# A nanobody against the strands of an S30EA protein

A phenylalanine sits on one strand of our target, an aromatic ring with a lysine to one side and glutamates to the other. The target is the sigma 54 modulation protein/ribosomal protein S30EA from Tolumonas, and the binder is a nanobody. Every structure and every verdict on binding here comes from computation, and nothing has been measured.

Here is the target: MLIEITSKIIDVTPSIREYVVSKFEKLERMQVPMISPHVYVGKEGERYVIEAKIQIPFGKLFAEAEHEDLHAAINALEQKLERQIIRHIHRPDARRHRDVQRQNSMTAMF

And here is the starting nanobody: QVQLVESGGGLVQAGGSLRLSCAASGFTVGSARMAWYRQAPGKEREWVAAISHGSGTTRYADSVKGRFTISRDNAKNTVYLQMNSLKPEDTAVYYCNVRFWDSSDRIEHYWGQGTQVTVSA

Predicted structure:
Amino acid sequence: MLIEITSKIIDVTPSIREYVVSKFEKLERMQVPMISPHVYVGKEGERYVIEAKIQIPFGKLFAEAEHEDLHAAINALEQKLERQIIRHIHRPDARRHRDVQRQNSMTAMF
Amino acid sequence: QVQLVESGGGLVQAGGSLRLSCAASGFTVGSARMAWYRQAPGKEREWVAAISHGSGTTRYADSVKGRFTISRDNAKNTVYLQMNSLKPEDTAVYYCNVRFWDSSDRIEHYWGQGTQVTVSA
Repeated sequence: MLIEITSKIIDVTPSIREYVVSKFEKLERMQVPMISPHVYVGKEGERYVIEAKIQIPFGKLFAEAEHEDLHAAINALEQKLERQIIRHIHRPDARRHRDVQRQNSMTAMF
Repeated sequence: QVQLVESGGGLVQAGGSLRLSCAASGFTVGSARMAWYRQAPGKEREWVAAISHGSGTTRYADSVKGRFTISRDNAKNTVYLQMNSLKPEDTAVYYCNVRFWDSSDRIEHYWGQGTQVTVSA
């Protein structure tokens, strides 16, 4: 899985990249294709702030998380994205018809 | 055009209070992470406070925690920084900041012109 990771405050080491990729691969197993995933890492005071924007076939996912520890911030981000995927799958229109080309997905997508 | 305009700075005695305003245009403040930074003469710009998009969760630098409050008014498209119990070390130019994902799905940062806050002993 190709993930773009950007930061102005840390070097994105191979170890950090591998950790992000492993978390996103867990999300991919939920059967929602992810297109052009992008992760931003910033810092506010002593806390890392991490954000993700992910295109999916029926819209976009966006989440943010923060923590003093970067790995914990990545974990929290993954958990938030997972909850959004679950909500998206369980929308009444999406579950009933499974025809999401007609859903603009304005609110549920972001 | 994204634009941020700070106001409300001035001269105040130690122990006093000020409220800064950041009027935003070109985007909705509730849809973006908004922050305040400050820069004292000869020092690097430092983060002061932030408010997240949507839920409005707030964060503060340790040096201002308990004294400063960030808030927003979506109807006025404005972000505020209430500064209480001001100290001389709070003297700085205060800047409003937004970062958001642009049309190319890249993070962009925008800054206002700043407003001077001077706290006399």

We number residues sequentially along each chain, without an antibody numbering scheme. Each mutant is made from the best design so far, the incumbent, and compared with it. Our first incumbent is the starting nanobody, which the modelling cannot place on the target with confidence.

## The CDR3 and CDR2 loops

Applied to the incumbent, Trp101 to Glu in CDR3 is predicted to disfavor binding. It trades a large aromatic ring for a negative charge. Neither design docks reliably, so we cannot point to a lost contact.

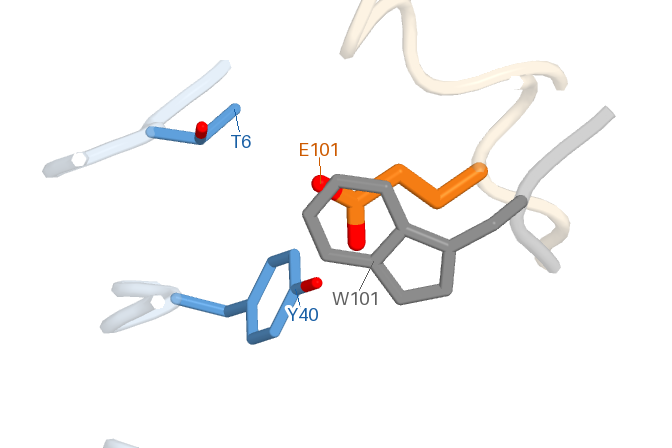
Trp101 to Glu, with the old binder laid onto the new pose: the old side chain is gray, the new one orange, and target Thr6 and Tyr40 blue. These views use one predicted model apiece and draw its polar contacts as dashes; only those that persist from model to model count as bonds in the text.

If the binder acquires Ser52 to Asp, in CDR2, we expect a less stable complex. An added acid might be unwelcome on a target with so many glutamates, but with the pose unresolved that is a guess.

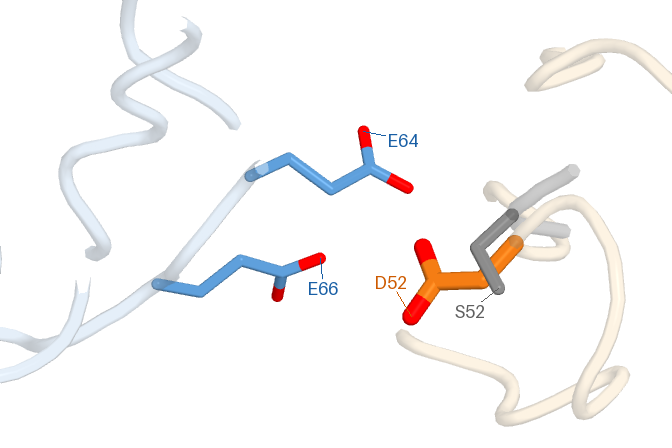
Ser52 to Asp, with target Glu64 and Glu66.

Now Ser52 to Phe on the binder: predicted binding goes down against the incumbent. So a bulky hydrophobic ring also does worse than the small serine, and again no dependable pose tells us why.

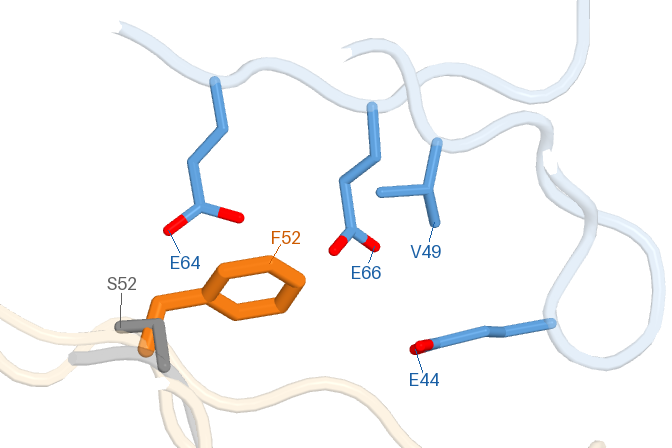
Ser52 to Phe, with target Glu44, Val49, Glu64 and Glu66.

Back in CDR3, Trp101 to Tyr disfavors binding in the prediction. This mutation keeps an aromatic ring, though a smaller one. Perhaps the breadth of tryptophan matters, but the placement remains too uncertain to show it.

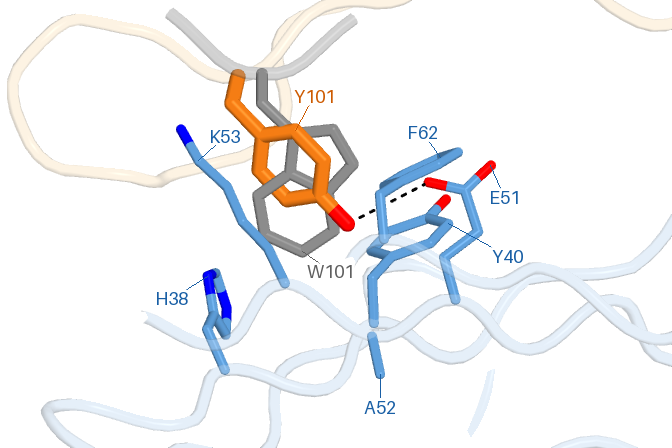
Trp101 to Tyr, with target His38, Tyr40, Glu51, Lys53 and Phe62.

Give the binder Asp105 to Glu, also in CDR3, and the modelled complex is about as stable as before. The charge stays and the side chain grows by one carbon. The pose is still unsettled, and we keep the aspartate.

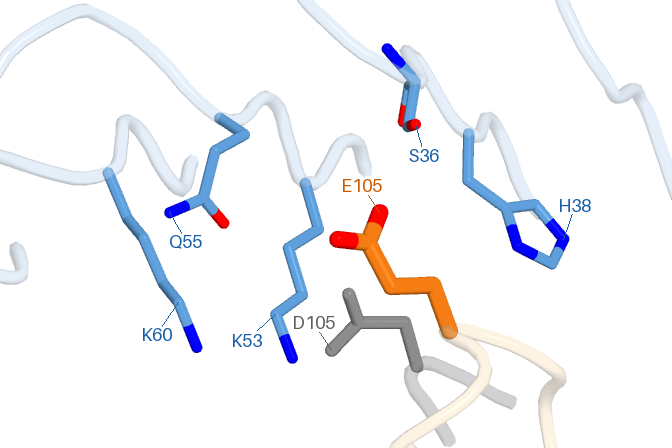
Asp105 to Glu, with target His38, Lys53, Gln55 and Lys60.

Next door, Arg106 to Glu: computed binding is roughly flat. Even a charge reversal makes little difference, though we should read that cautiously when neither version has a trustworthy pose. The incumbent stays.

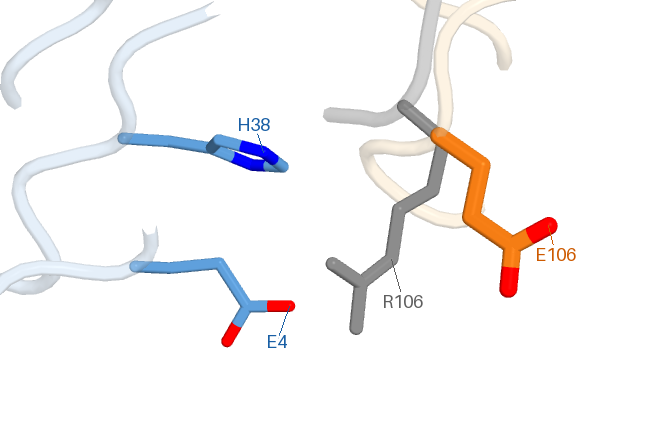
Arg106 to Glu, with target Glu4 and His38.

Ile107 to Trp, one step further along CDR3, is predicted to work against binding. The larger ring offers more surface for packing, yet no convincing docking emerges, and the cause is unclear.

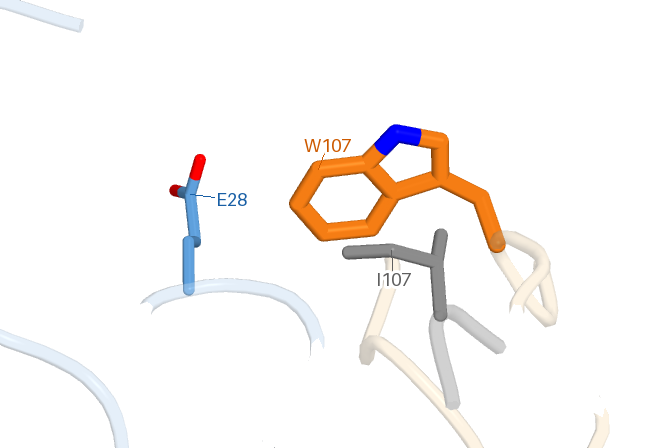
Ile107 to Trp, with the old binder laid onto the new pose and target Glu28 drawn.

With Arg99 to Pro, at the start of CDR3, the complex is expected to be less stable. Proline removes a positive charge and restricts the backbone. Without a reliable pose, we cannot tell which matters.

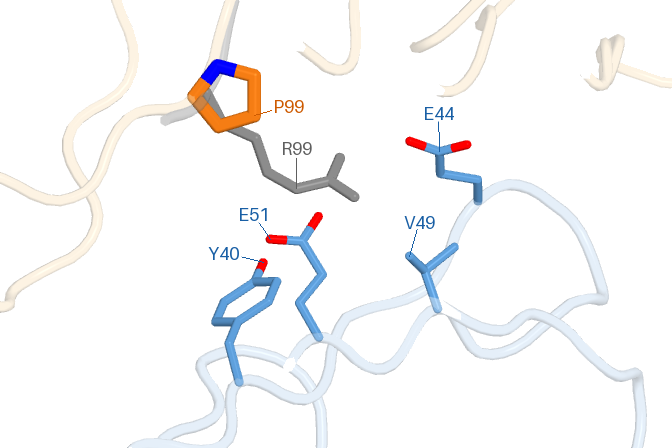
Arg99 to Pro, with target Tyr40, Glu44, Val49 and Glu51.

## Across the three loops

Take Ser52 to Glu, Asp105 to Phe and Ile107 to Thr together: predicted binding falls. CDR2 gains an acid, while CDR3 loses one and trades a hydrophobic residue for a polar one. The mutant has no settled placement, and we cannot divide the blame.

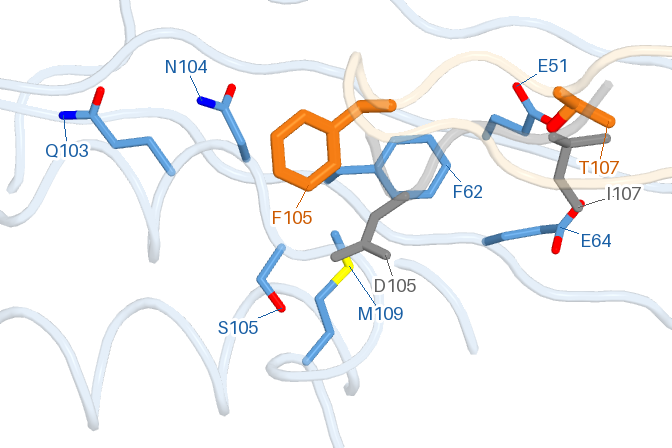
Asp105 to Phe and Ile107 to Thr, with the old binder laid onto the new pose and target residues including Glu51, Phe62 and Glu64.

Applied together, Arg33 to Tyr in CDR1, Arg59 to Gln in CDR2 and Ile107 to Phe in CDR3 disfavor computed binding. The binder gives up two positive charges and gains two rings, with no credible contacts to explain the result. Our incumbent is still the starting sequence.

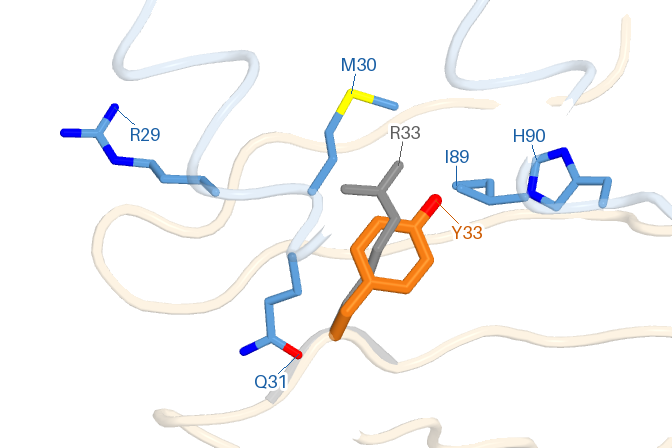
Arg33 to Tyr, with the old binder laid onto the new pose and target residues including Arg29, Met30 and Ile89.

If the binder acquires His109 to Glu, near the end of CDR3, the predicted complex is far more stable. We now have a confident pose, in which Glu109 forms a salt bridge with Lys8, on a loop of the target. Histidine is mostly neutral, so the full negative charge plausibly supplies an anchor that was missing. This mutant becomes the incumbent.

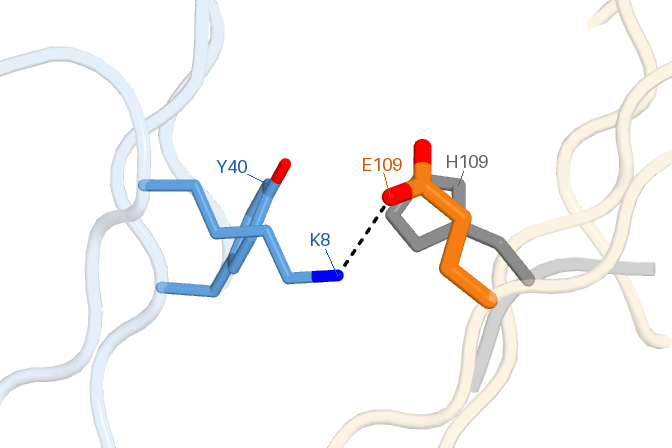
His109 to Glu, with target Lys8 and Tyr40.

Then Arg33 to Asn, in CDR1: predicted binding drops steeply. In the incumbent, Arg33 makes salt bridges with the target's Glu44 and Glu64. Asparagine is short and uncharged, and with it the pose becomes uncertain again. We can infer that Glu109 is not enough by itself, and that the binder also needs its hold on these acids. We keep the arginine.

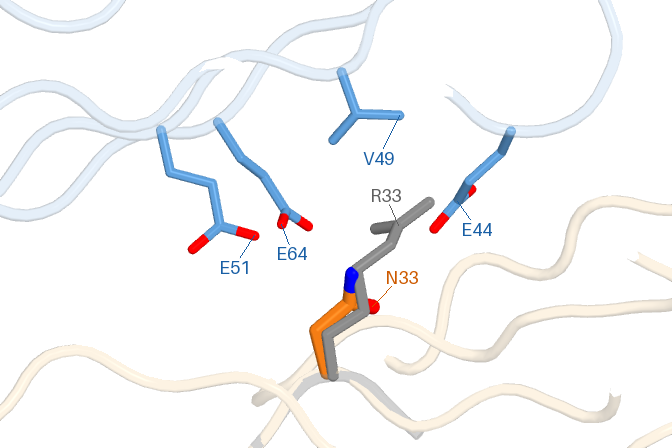
Arg33 to Asn, with the mutant laid onto the earlier design's pose and target Glu44, Val49, Glu51 and Glu64 drawn.

## CDR2 and the target's glutamates

Applied to the incumbent, Ser52 to Arg is predicted to favor binding. The serine only grazes the target's Glu64. The arginine lies against that residue and forms salt bridges with it and with Glu66, while the binder's Arg33 gives up its own bridge to Glu64.

A long, positive side chain seems to suit this acidic patch. That fits the earlier setbacks with aspartate and phenylalanine here, although those mutants lack Glu109. We carry Arg52 forward.

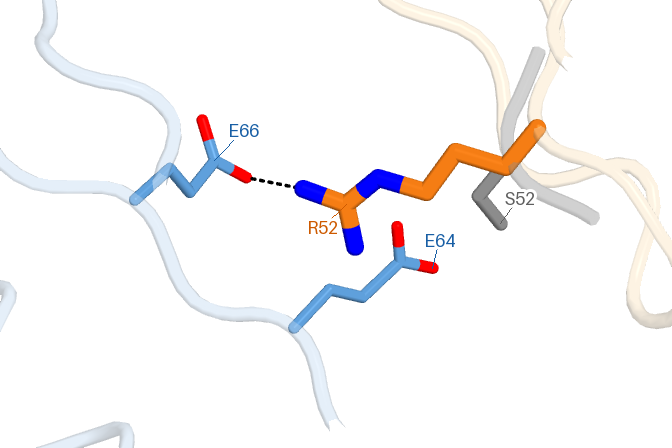
Ser52 to Arg, with target Glu64 and Glu66.

Add His53 to Arg in CDR2, along with Ile107 to Pro and Glu108 to Gln in CDR3, and we expect a more stable complex. His53 packs against the target's Phe62, the phenylalanine we began with. Arg53 keeps that contact and adds salt bridges to Glu51 and Glu64. Where Ile107 rests on the target's Tyr40, Pro107 also reaches Thr6 and His38. Position 108 has no lasting contact either way.

The rest of the binder adjusts. Arg33 now packs against target Val49 and bridges to Glu64 and Glu66. Arg59 stops packing against target Glu66, and Asp105 loses a backbone hydrogen bond to target His38. Better charge pairing and broader packing are both plausible causes, but no mutation is tested alone. All three enter the incumbent.

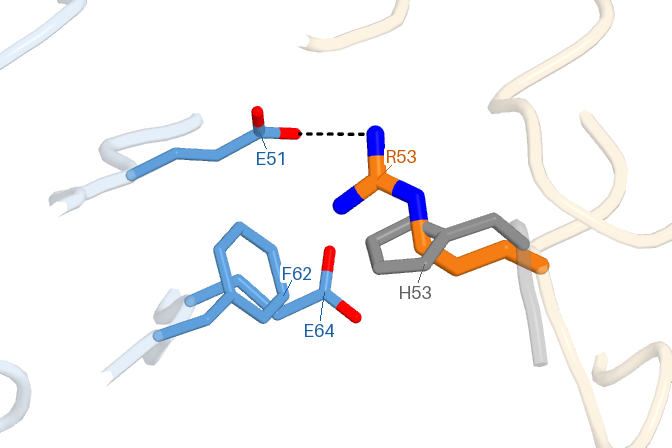
His53 to Arg, with target Glu51, Phe62 and Glu64.

## CDR1 and the middle of CDR3

Now Arg33 to Lys, Asp105 to Phe and Pro107 to Asp together: computed binding is sharply down. Lys33 still pairs with the target's Glu44 and Glu64 and picks up Glu51, but it loses the bridge to Glu66 and the packing on Glu44 and Val49. Phe105 packs widely, against target His38, Lys53, Ile54, Gln55 and Lys60, and makes a backbone hydrogen bond to His38. It cannot, however, keep the aspartate's salt bridges to Lys53 and Lys60. Asp107 holds on to target Tyr40 but lets go of Thr6 and His38.

The losses spread to CDR2, where Arg52 no longer bridges to target Glu66, Arg53 no longer bridges to Glu64, and Arg59 stops packing on Arg47. The new packing apparently fails to make up for all this, though we cannot single out one mutation. We keep none of them.

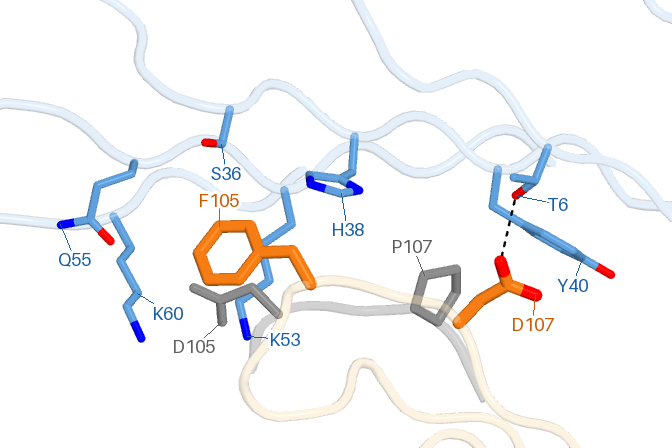
Asp105 to Phe and Pro107 to Asp, with target Thr6, His38, Tyr40, Lys53 and Lys60.

Applied to the incumbent, Arg106 to Gln is about neutral for predicted binding. The arginine's salt bridge to target Glu4 disappears, and the glutamine merely brushes Glu4 and His38. Meanwhile the binder's Arg99 gains a bridge to target Glu44. Either that compensates, or the Glu4 bridge is worth little, which would fit the earlier flat result with glutamate here. The incumbent stays.

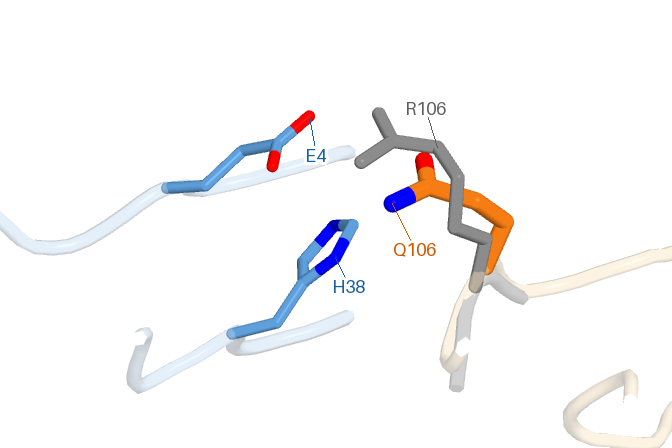
Arg106 to Gln, with target Glu4 and His38.

If the binder acquires Ser103 to Arg, in CDR3, the modelled complex is about as stable as before. Both side chains make only glancing contact with target Lys60, so the new charge finds no partner. The bridge from binder Arg99 to target Glu44 appears again, without a clear benefit. We leave the serine in place.

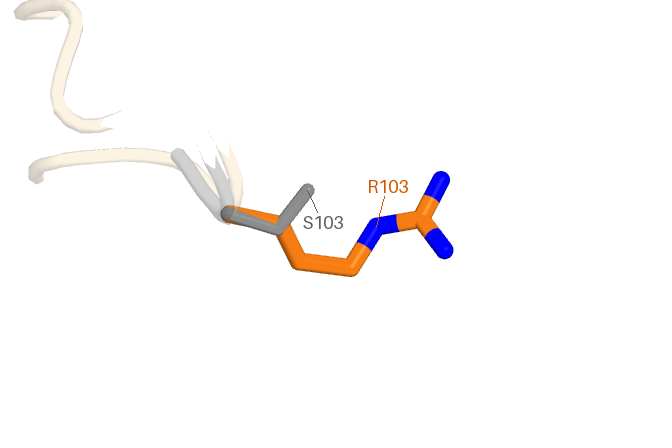
Ser103 to Arg, with no target residue close enough to be drawn.

## The whole interface

Our best design carries Ser52 to Arg, His53 to Arg, Ile107 to Pro, Glu108 to Gln and His109 to Glu. Its modelled interface is confident, and it is predicted to bind far better than the start.

Here is its sequence: QVQLVESGGGLVQAGGSLRLSCAASGFTVGSARMAWYRQAPGKEREWVAAIRRGSGTTRYADSVKGRFTISRDNAKNTVYLQMNSLKPEDTAVYYCNVRFWDSSDRPQEYWGQGTQVTVSA

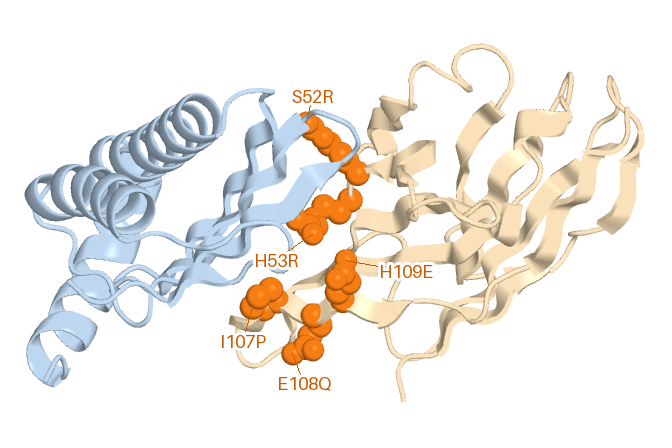
The whole final complex, with the target pale blue, the binder pale orange and the side chains that differ from the start as orange spheres.

So what does this target want? The predictions favor long, positive side chains over its Glu44, Glu51, Glu64 and Glu66. The binder meets them with arginines at 33, 52, 53, 59 and 99, even though Arg59 also lies near the like charge of target Arg47. Positions 33 and 52 have the most direct support. Opposite the target's lysines, the predictions favor acids: above all Glu109 for Lys8 and, on weaker evidence, Asp105 for Lys53 and Lys60.

Between these charges, the modelled interface relies on packing. Binder Trp101 spreads across target His38, Tyr40, Glu51, Ala52, Lys53 and Phe62, and hydrogen-bonds to Glu51. The compact Pro107 sits on target Thr6, His38 and Tyr40, and the framework's Trp47 covers target Glu44 and Gly45. Binder positions 103 and 106 look tolerant of the changes tried.

The predictions argue against a short, neutral residue at binder position 33. More tentatively, since those mutants have no reliable pose, they argue against aspartate or phenylalanine at 52, proline at 99, tryptophan at 107 and replacing Trp101. They favor giving each charged patch its opposite charge while keeping the packing in between.